The target is a hydrolase from Paenibacillus.

Target sequence: MDKRNYYVSVQSKTIMQDQGDAAYELEIEATPEEIIKLKELFEDVEYAEELTFSRAHFPGIPYHHDKENDAYDIYLKNVYQTLYSLGTDETKKHIQTMNVLD

Starting nanobody, numbered sequentially along the chain: EVQLVESGGGLVQPGGSLRLSCAASGFPFRWAAMSWVRQAPGKGLEWVATINPFIDKADYVDSVKGRFTISRDNAKKSLYLQMNSLRAEDTAVYYCAKTNRPGSVSGVDYRGQGTLVTVSS

Backbone model:
Amino acid sequence: MDKRNYYVSVQSKTIMQDQGDAAYELEIEATPEEIIKLKELFEDVEYAEELTFSRAHFPGIPYHHDKENDAYDIYLKNVYQTLYSLGTDETKKHIQTMNVLD
Amino acid sequence: EVQLVESGGGLVQPGGSLRLSCAASGFPFRWAAMSWVRQAPGKGLEWVATINPFIDKADYVDSVKGRFTISRDNAKKSLYLQMNSLRAEDTAVYYCAKTNRPGSVSGVDYRGQGTLVTVSS
């Protein structure tokens, strides 16, 4: 498996092979197969975001619909666990200090 | 309810090997990030290893790299730690843990009661 460096923005859910002018948060080293898995995880986050957005547009839905937020938190944690595993030493250290996983 | 039951600990001489097992139930094991953490006598918890559930990759604390191997069997809902070239400083109670923060003891959601590994001449 041929590993390459990639540059990841979690906010925009983008994975780039070169730095260019695009903003990114984290650097990883991954095979093409591992990138496919990471993209699948981003799709889970995007799906959860859509559920949260839809709930916000329908007044009268009971407040205990926190399940959509829980799914978002779970899927986002899955992304960061995978970015940790694929991350450079700098990326791993950065993820360990982030409060978003709490 | 989440249950994690560790086994396989014991007394072993320096340079020896042990294989720890952890039986898991009460959660979707296939998709959980799992870790081994340990606590030496009179010390705090130390993260040992984490296995990613989404890609074929594991991470280890530097002191065990090349000696320890974490693995999982999703069909058996089991986590393993193969420990080779054991040293006296590996003496600890070893815990199987479900984690939300890789590489850290602060993200442990659940852990078992532990299994004691003693490495002594």

All structures and binding outcomes here come from computation, and none has been measured.

## Trial 1: Lys57Tyr and Pro102His

What happens when the nanobody takes two aromatic rings, through Lys57Tyr in CDR2 and Pro102His in CDR3? Predicted binding is greatly reduced. Lys57 originally lies against the target's Ser85, and Pro102 against its Gln81 and Tyr84. The variant cannot be placed reliably on the target. Losing proline's rigidity may unsettle the loop, but either swap could be responsible.

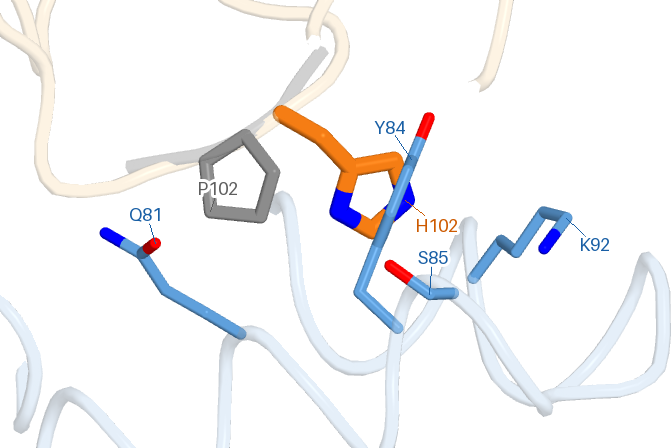
Pro102His laid onto the earlier pose, with the old side chain gray, the new one orange, and target Gln81, Tyr84, Ser85 and Lys92 blue. Only one of the repeated predictions is pictured each time, with dashes for its possible hydrogen bonds; the text goes by what most predictions agree on, which may be fewer bonds.

## Trial 2: Gly107Ala

What does one methyl group, added by Gly107Ala in CDR3, do? Predicted binding is improved, and this variant becomes the current lead. Glycine makes no lasting contact, whereas alanine grazes the target's Leu101. So light a touch explains little, and alanine may also help by restricting the loop's motion.

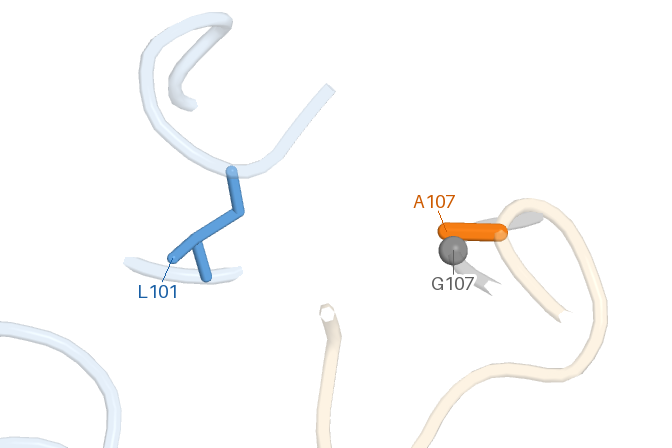
Gly107Ala beside target Leu101.

## Trial 3: Ile55Gln

How does a polar side chain fare in CDR2, with Ile55Gln? Predicted binding is sharply reduced. Ile55 nestles against the target's helical residues Glu34, Lys37, Thr82 and Leu86, and with glutamine no dependable complex emerges. The carbon-rich parts of these side chains probably prefer a nonpolar partner to an amide.

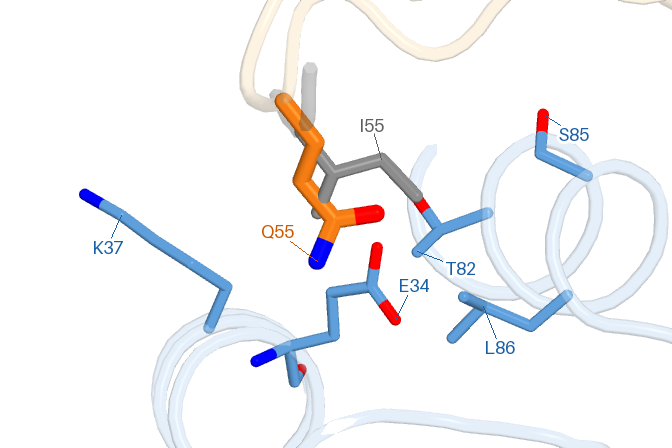
Ile55Gln laid onto the earlier pose, among target Glu34, Lys37, Thr82 and Leu86.

## Trial 4: Ile55Leu

What about Ile55Leu, which keeps that position hydrophobic? Again predicted binding is greatly reduced, and isoleucine's packing gives way to an uncertain placement. Leucine has the same size but branches one carbon farther from the backbone, which suggests that shape matters here as well as chemistry.

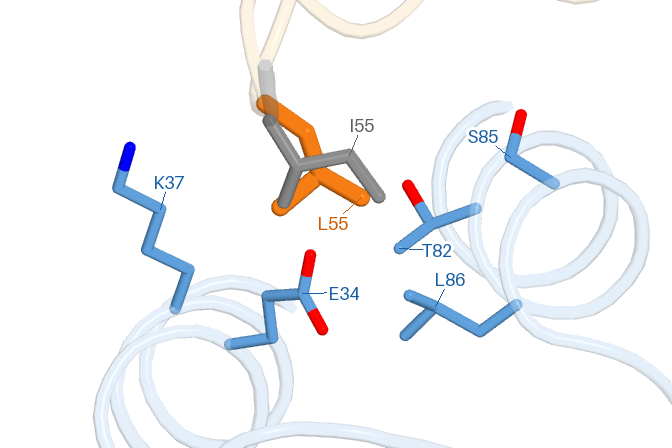
Ile55Leu among target Glu34, Lys37, Thr82 and Leu86.

## Trial 5: Asn100Val and Ser104Leu

What if Asn100Val and Ser104Leu make CDR3 more hydrophobic? Predicted binding is reduced. Position 100 keeps its backbone hydrogen bond to the target's Gln81, and position 104 still only brushes the target's Gln96. These contacts do not explain the loss or show which swap causes it.

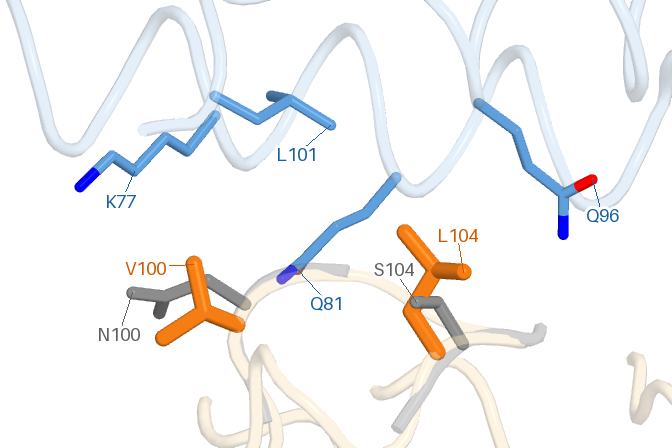
Asn100Val and Ser104Leu with target Lys77, Gln81, Gln96 and Leu101.

## Trial 6: Phe54Ser and Arg101Lys

What follows from Phe54Ser in CDR2 together with Arg101Lys in CDR3? The pair reduces predicted binding. In the current lead, Phe54 rests on the target's Leu41 and Asn78. Arg101 reaches a target loop, where it hydrogen-bonds to the backbone of Gln96 and Met98, lies against Leu101 and forms a salt bridge with Asp102. The variant has no trustworthy placement, so the missing ring and lysine's more limited hydrogen bonding are both possible causes.

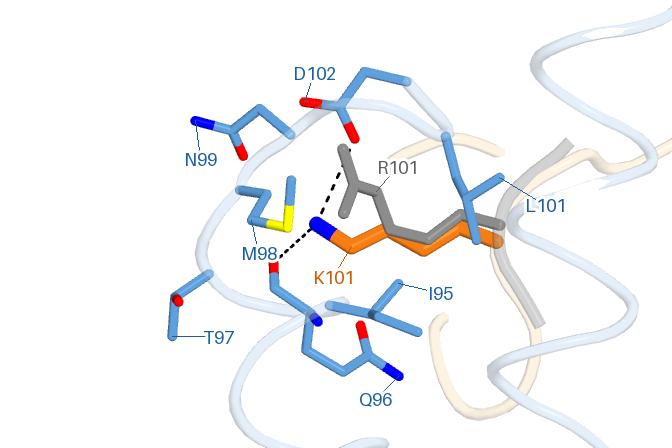
Arg101Lys with target residues including Gln96, Met98, Leu101 and Asp102.

## Trial 7: Phe54Asn and Arg101Met

How do the same positions respond to Phe54Asn and Arg101Met? Here too predicted binding is reduced. Asn54 keeps the target's Leu41 but loses its Asn78, while Met101 trades arginine's contacts for packing against the target's Ile95. The binder's Ile55 also loses touch with target Glu34. The cost may come from either site.

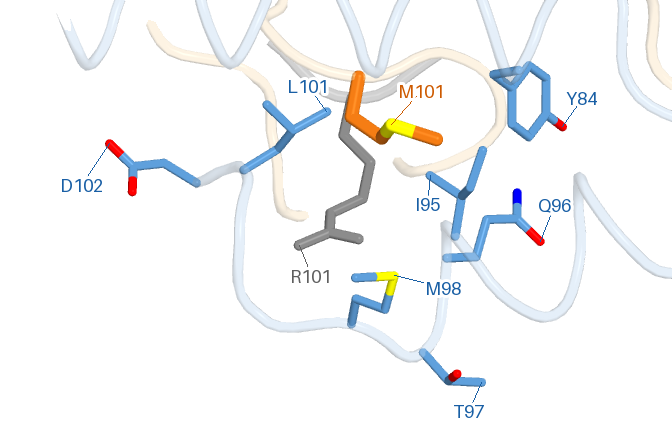
Arg101Met with target residues including Ile95, Gln96, Met98 and Asp102.

## Trial 8: Asn100Thr and Arg101Ile

What do two branched neighbors in CDR3, Asn100Thr and Arg101Ile, bring? Predicted binding is essentially unchanged, and the current lead stays. Thr100 retains the backbone bond to the target's Gln81. Arginine's hydrogen bonds and salt bridge disappear, as does a bond from the binder's Pro102 backbone to target Gln96. However, Ile101 settles against the target's Ile95 and Leu101. That hydrophobic packing may compensate, although threonine could also contribute.

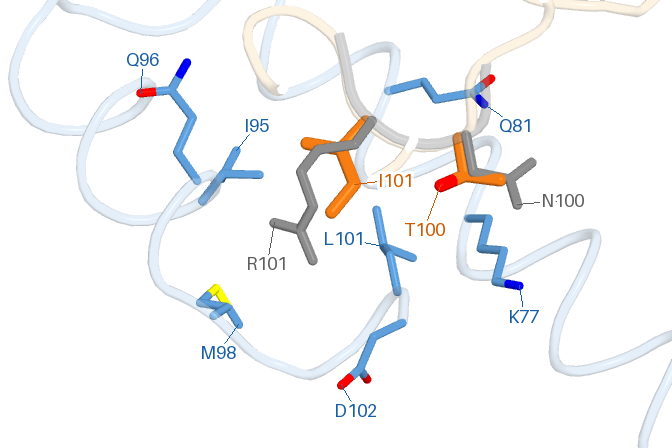
Asn100Thr and Arg101Ile with target residues including Gln81, Ile95 and Leu101.

## Trial 9: Asn100Thr and Pro102Leu

What if Asn100Thr is paired with Pro102Leu instead? Predicted binding is reduced by a wide margin. Pro102 normally fits against the target's Gln81 and Tyr84, with its backbone bonded to Gln96, and the variant cannot be positioned with confidence. Since threonine is tolerated in the previous pairing, losing proline is the likelier cause, though it is not tested alone.

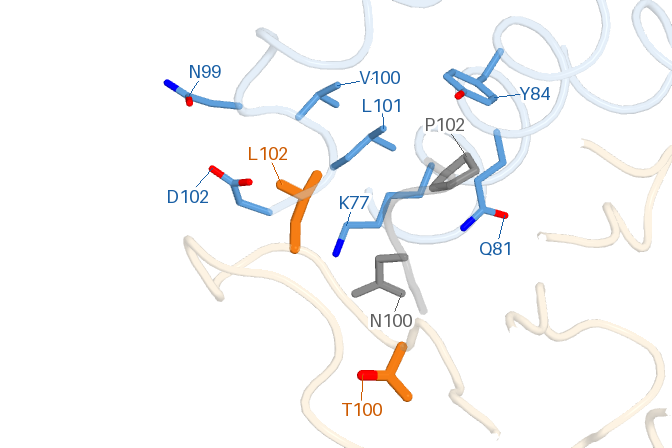
Pro102Leu and Asn100Thr laid onto the earlier pose, near target Lys77, Gln81 and Tyr84.

## Trial 10: Arg101His

How does Arg101His fare by itself? It reduces predicted binding. Histidine touches the target's Asp102, but arginine's salt bridge, hydrogen bonds and packing against target Leu101 are gone, along with the bond from binder Pro102 to target Gln96. The shorter, mostly neutral ring seems to supply neither arginine's polar reach nor isoleucine's hydrophobic fit.

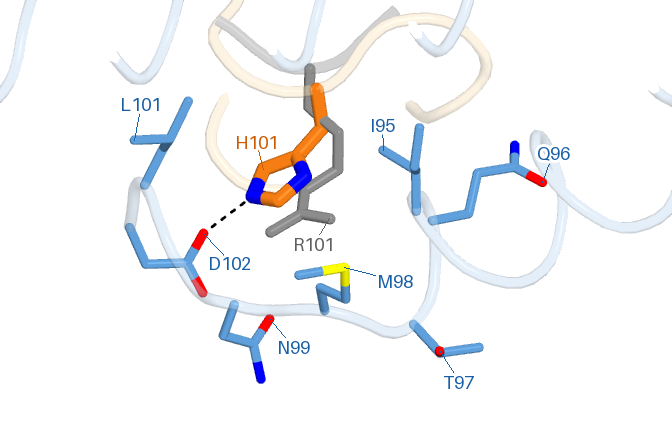
Arg101His with target residues including Gln96, Met98, Leu101 and Asp102.

## Trial 11: Lys57Ser

What comes of shortening a CDR2 side chain with Lys57Ser? Predicted binding is improved, and the swap joins Gly107Ala in the current lead. Lysine leans on the target's Ser85 but brings its positive charge near the target's Lys3. Serine only skims Ser85, so relief from repulsion probably outweighs the lost packing.

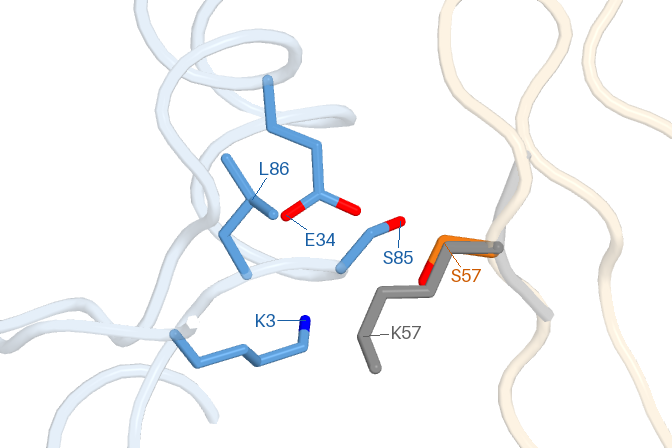
Lys57Ser with target Lys3, Glu34, Ser85 and Leu86.

## Trial 12: Ile55Gln and Pro102Leu

How do Ile55Gln and Pro102Leu behave together in this new background? Predicted binding is greatly reduced. The swaps remove the isoleucine that sits against target Thr82 and Leu86 and the proline that meets target Gln81 and Tyr84. No convincing complex remains, as in the earlier variants carrying either swap.

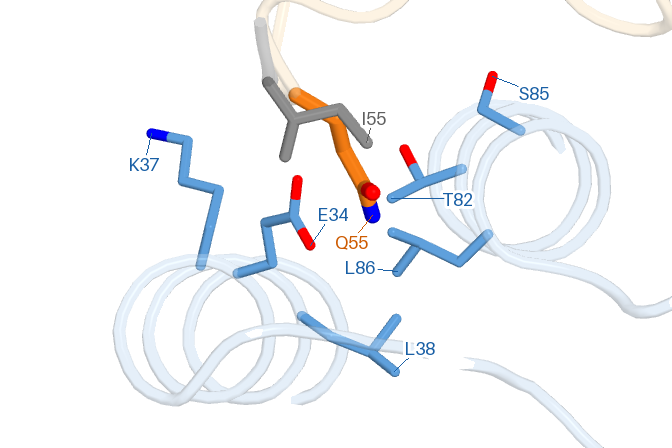
Ile55Gln laid onto the earlier pose, near target Glu34, Lys37, Thr82 and Leu86.

## Trial 13: Ala33Leu and Val108Ile

What does added bulk do, with Ala33Leu in CDR1 and Val108Ile in CDR3? Predicted binding is improved, and both swaps enter the current lead. Ala33 hardly reaches the target's Gln81, whereas leucine packs against it. Position 108 has no persistent target contact before or after. The new packing is a plausible explanation, but an indirect effect of Ile108 cannot be excluded.

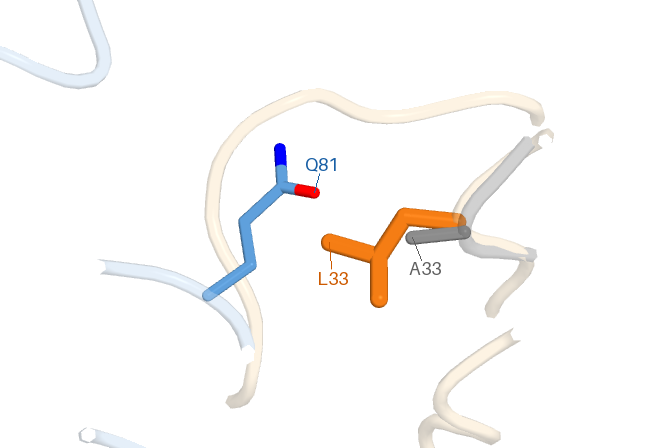
Ala33Leu beside target Gln81.

## Trial 14: Asn100Phe

What happens when Asn100Phe puts a large ring into CDR3? Predicted binding is strongly reduced. The backbone hydrogen bond to the target's Gln81 survives, so the contacts leave this result unexplained. The ring gains no new partner and may be awkward for the loop to accommodate.

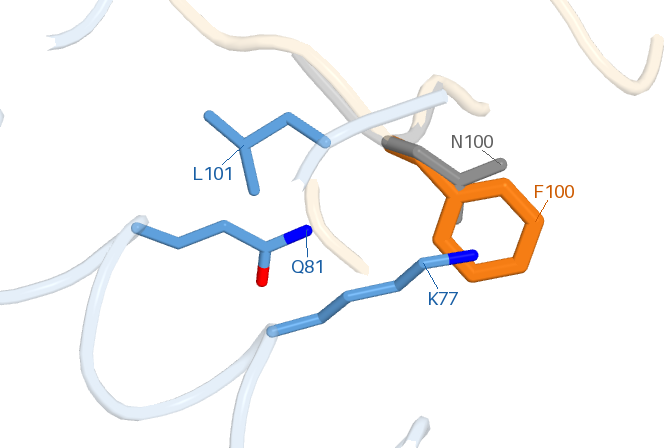
Asn100Phe with target Lys77, Gln81 and Leu101.

## Trial 15: Phe54Ile

How does a branched chain compare with a ring, in Phe54Ile? Predicted binding is reduced. Both side chains contact the target's Leu41 and Asn78, so no lost partner accounts for the difference. The broad, flat ring may simply cover this patch more fully.

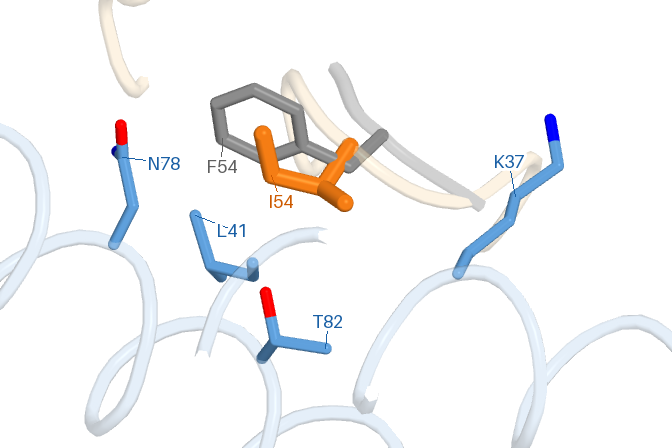
Phe54Ile with target Lys37, Leu41, Asn78 and Thr82.

## Trial 16: Gly103Ile

What if Gly103Ile gives this CDR3 glycine a side chain? The swap greatly reduces predicted binding. Glycine lightly touches the target's Tyr84 and Gln96, while the variant has no reliable bound arrangement. Isoleucine may crowd the site or resist a backbone turn that glycine allows.

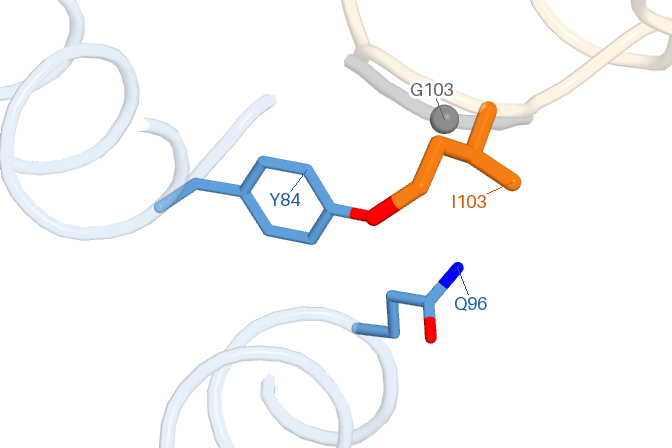
Gly103Ile with target Tyr84 and Gln96.

## Trial 17: Asn52Gln

What does one extra methylene do in CDR2, with Asn52Gln? Predicted binding is sharply reduced. Asn52 hydrogen-bonds to the target's Gln81 backbone and to its Thr82 and Ser85. With glutamine the placement becomes uncertain, probably because the same amide now overshoots those partners.

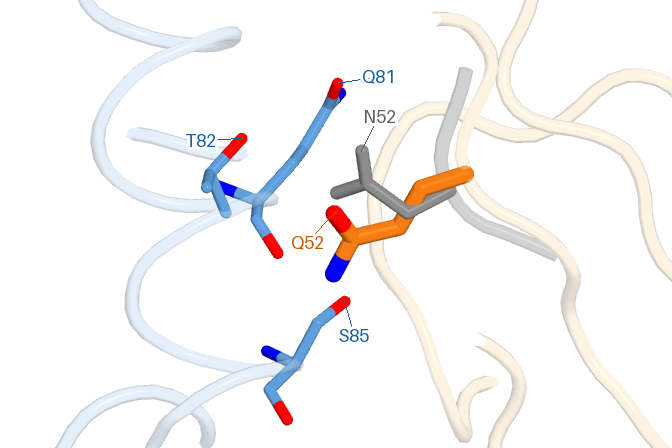
Asn52Gln laid onto the earlier pose, with target Gln81, Thr82 and Ser85.

## Trial 18: Asp59Gln

What is the effect of removing a CDR2 charge with Asp59Gln? Predicted binding is greatly reduced. Asp59 rests against the target's Tyr84 and forms a salt bridge with its Lys92, and the variant yields no dependable complex. Losing the charge pair is the likely cause, though the added length may matter too.

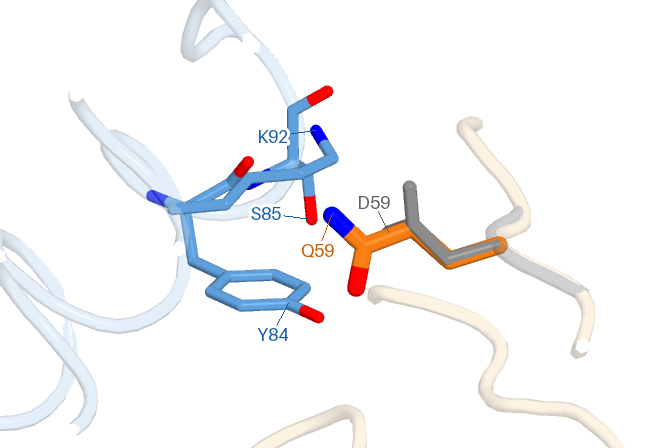
Asp59Gln laid onto the earlier pose, with target Tyr84, Ser85 and Lys92.

## What the predictions favor

The best design carries Ala33Leu, Lys57Ser, Gly107Ala and Val108Ile. Its predicted binding is greatly improved over the start, and its interface is modelled with moderate confidence.

Final sequence: EVQLVESGGGLVQPGGSLRLSCAASGFPFRWALMSWVRQAPGKGLEWVATINPFIDSADYVDSVKGRFTISRDNAKKSLYLQMNSLRAEDTAVYYCAKTNRPGSVSAIDYRGQGTLVTVSS

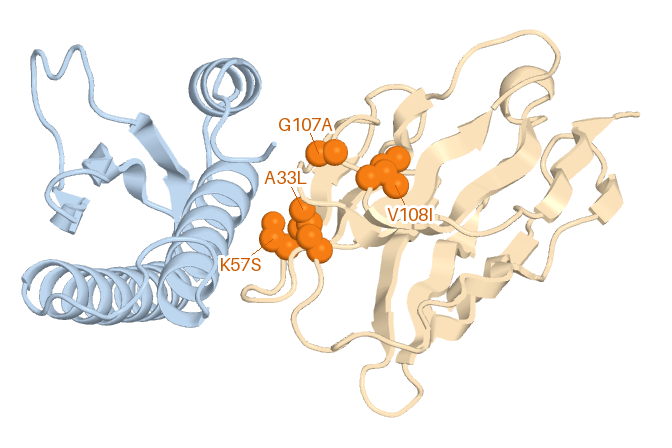
The final complex, with the target pale blue, the binder pale orange and the side chains that differ from the start as orange spheres.

Against the target's helices, the predictions favor a precise fit from CDR2: a short amide at binder position 52, an aromatic ring at 54, isoleucine at 55 and a carboxylate at 59 facing target Lys92. At 57, near target Lys3, small neutral serine is preferred to lysine.

In CDR3, they favor keeping Asn100, Gly103 and probably Pro102, which is changed only in paired swaps. Arg101 ties the binder to the target's backbone around Gln96 and to its Asp102, although isoleucine does about as well when accompanied by Thr100. Alanine is favored at binder position 107, as is the combination of Leu33 and Ile108.

The changes to avoid, by these predictions, are bulk at binder positions 100 and 103, a neutral amide at 59, and seemingly mild swaps that alter the reach of Asn52 or the branching of Ile55.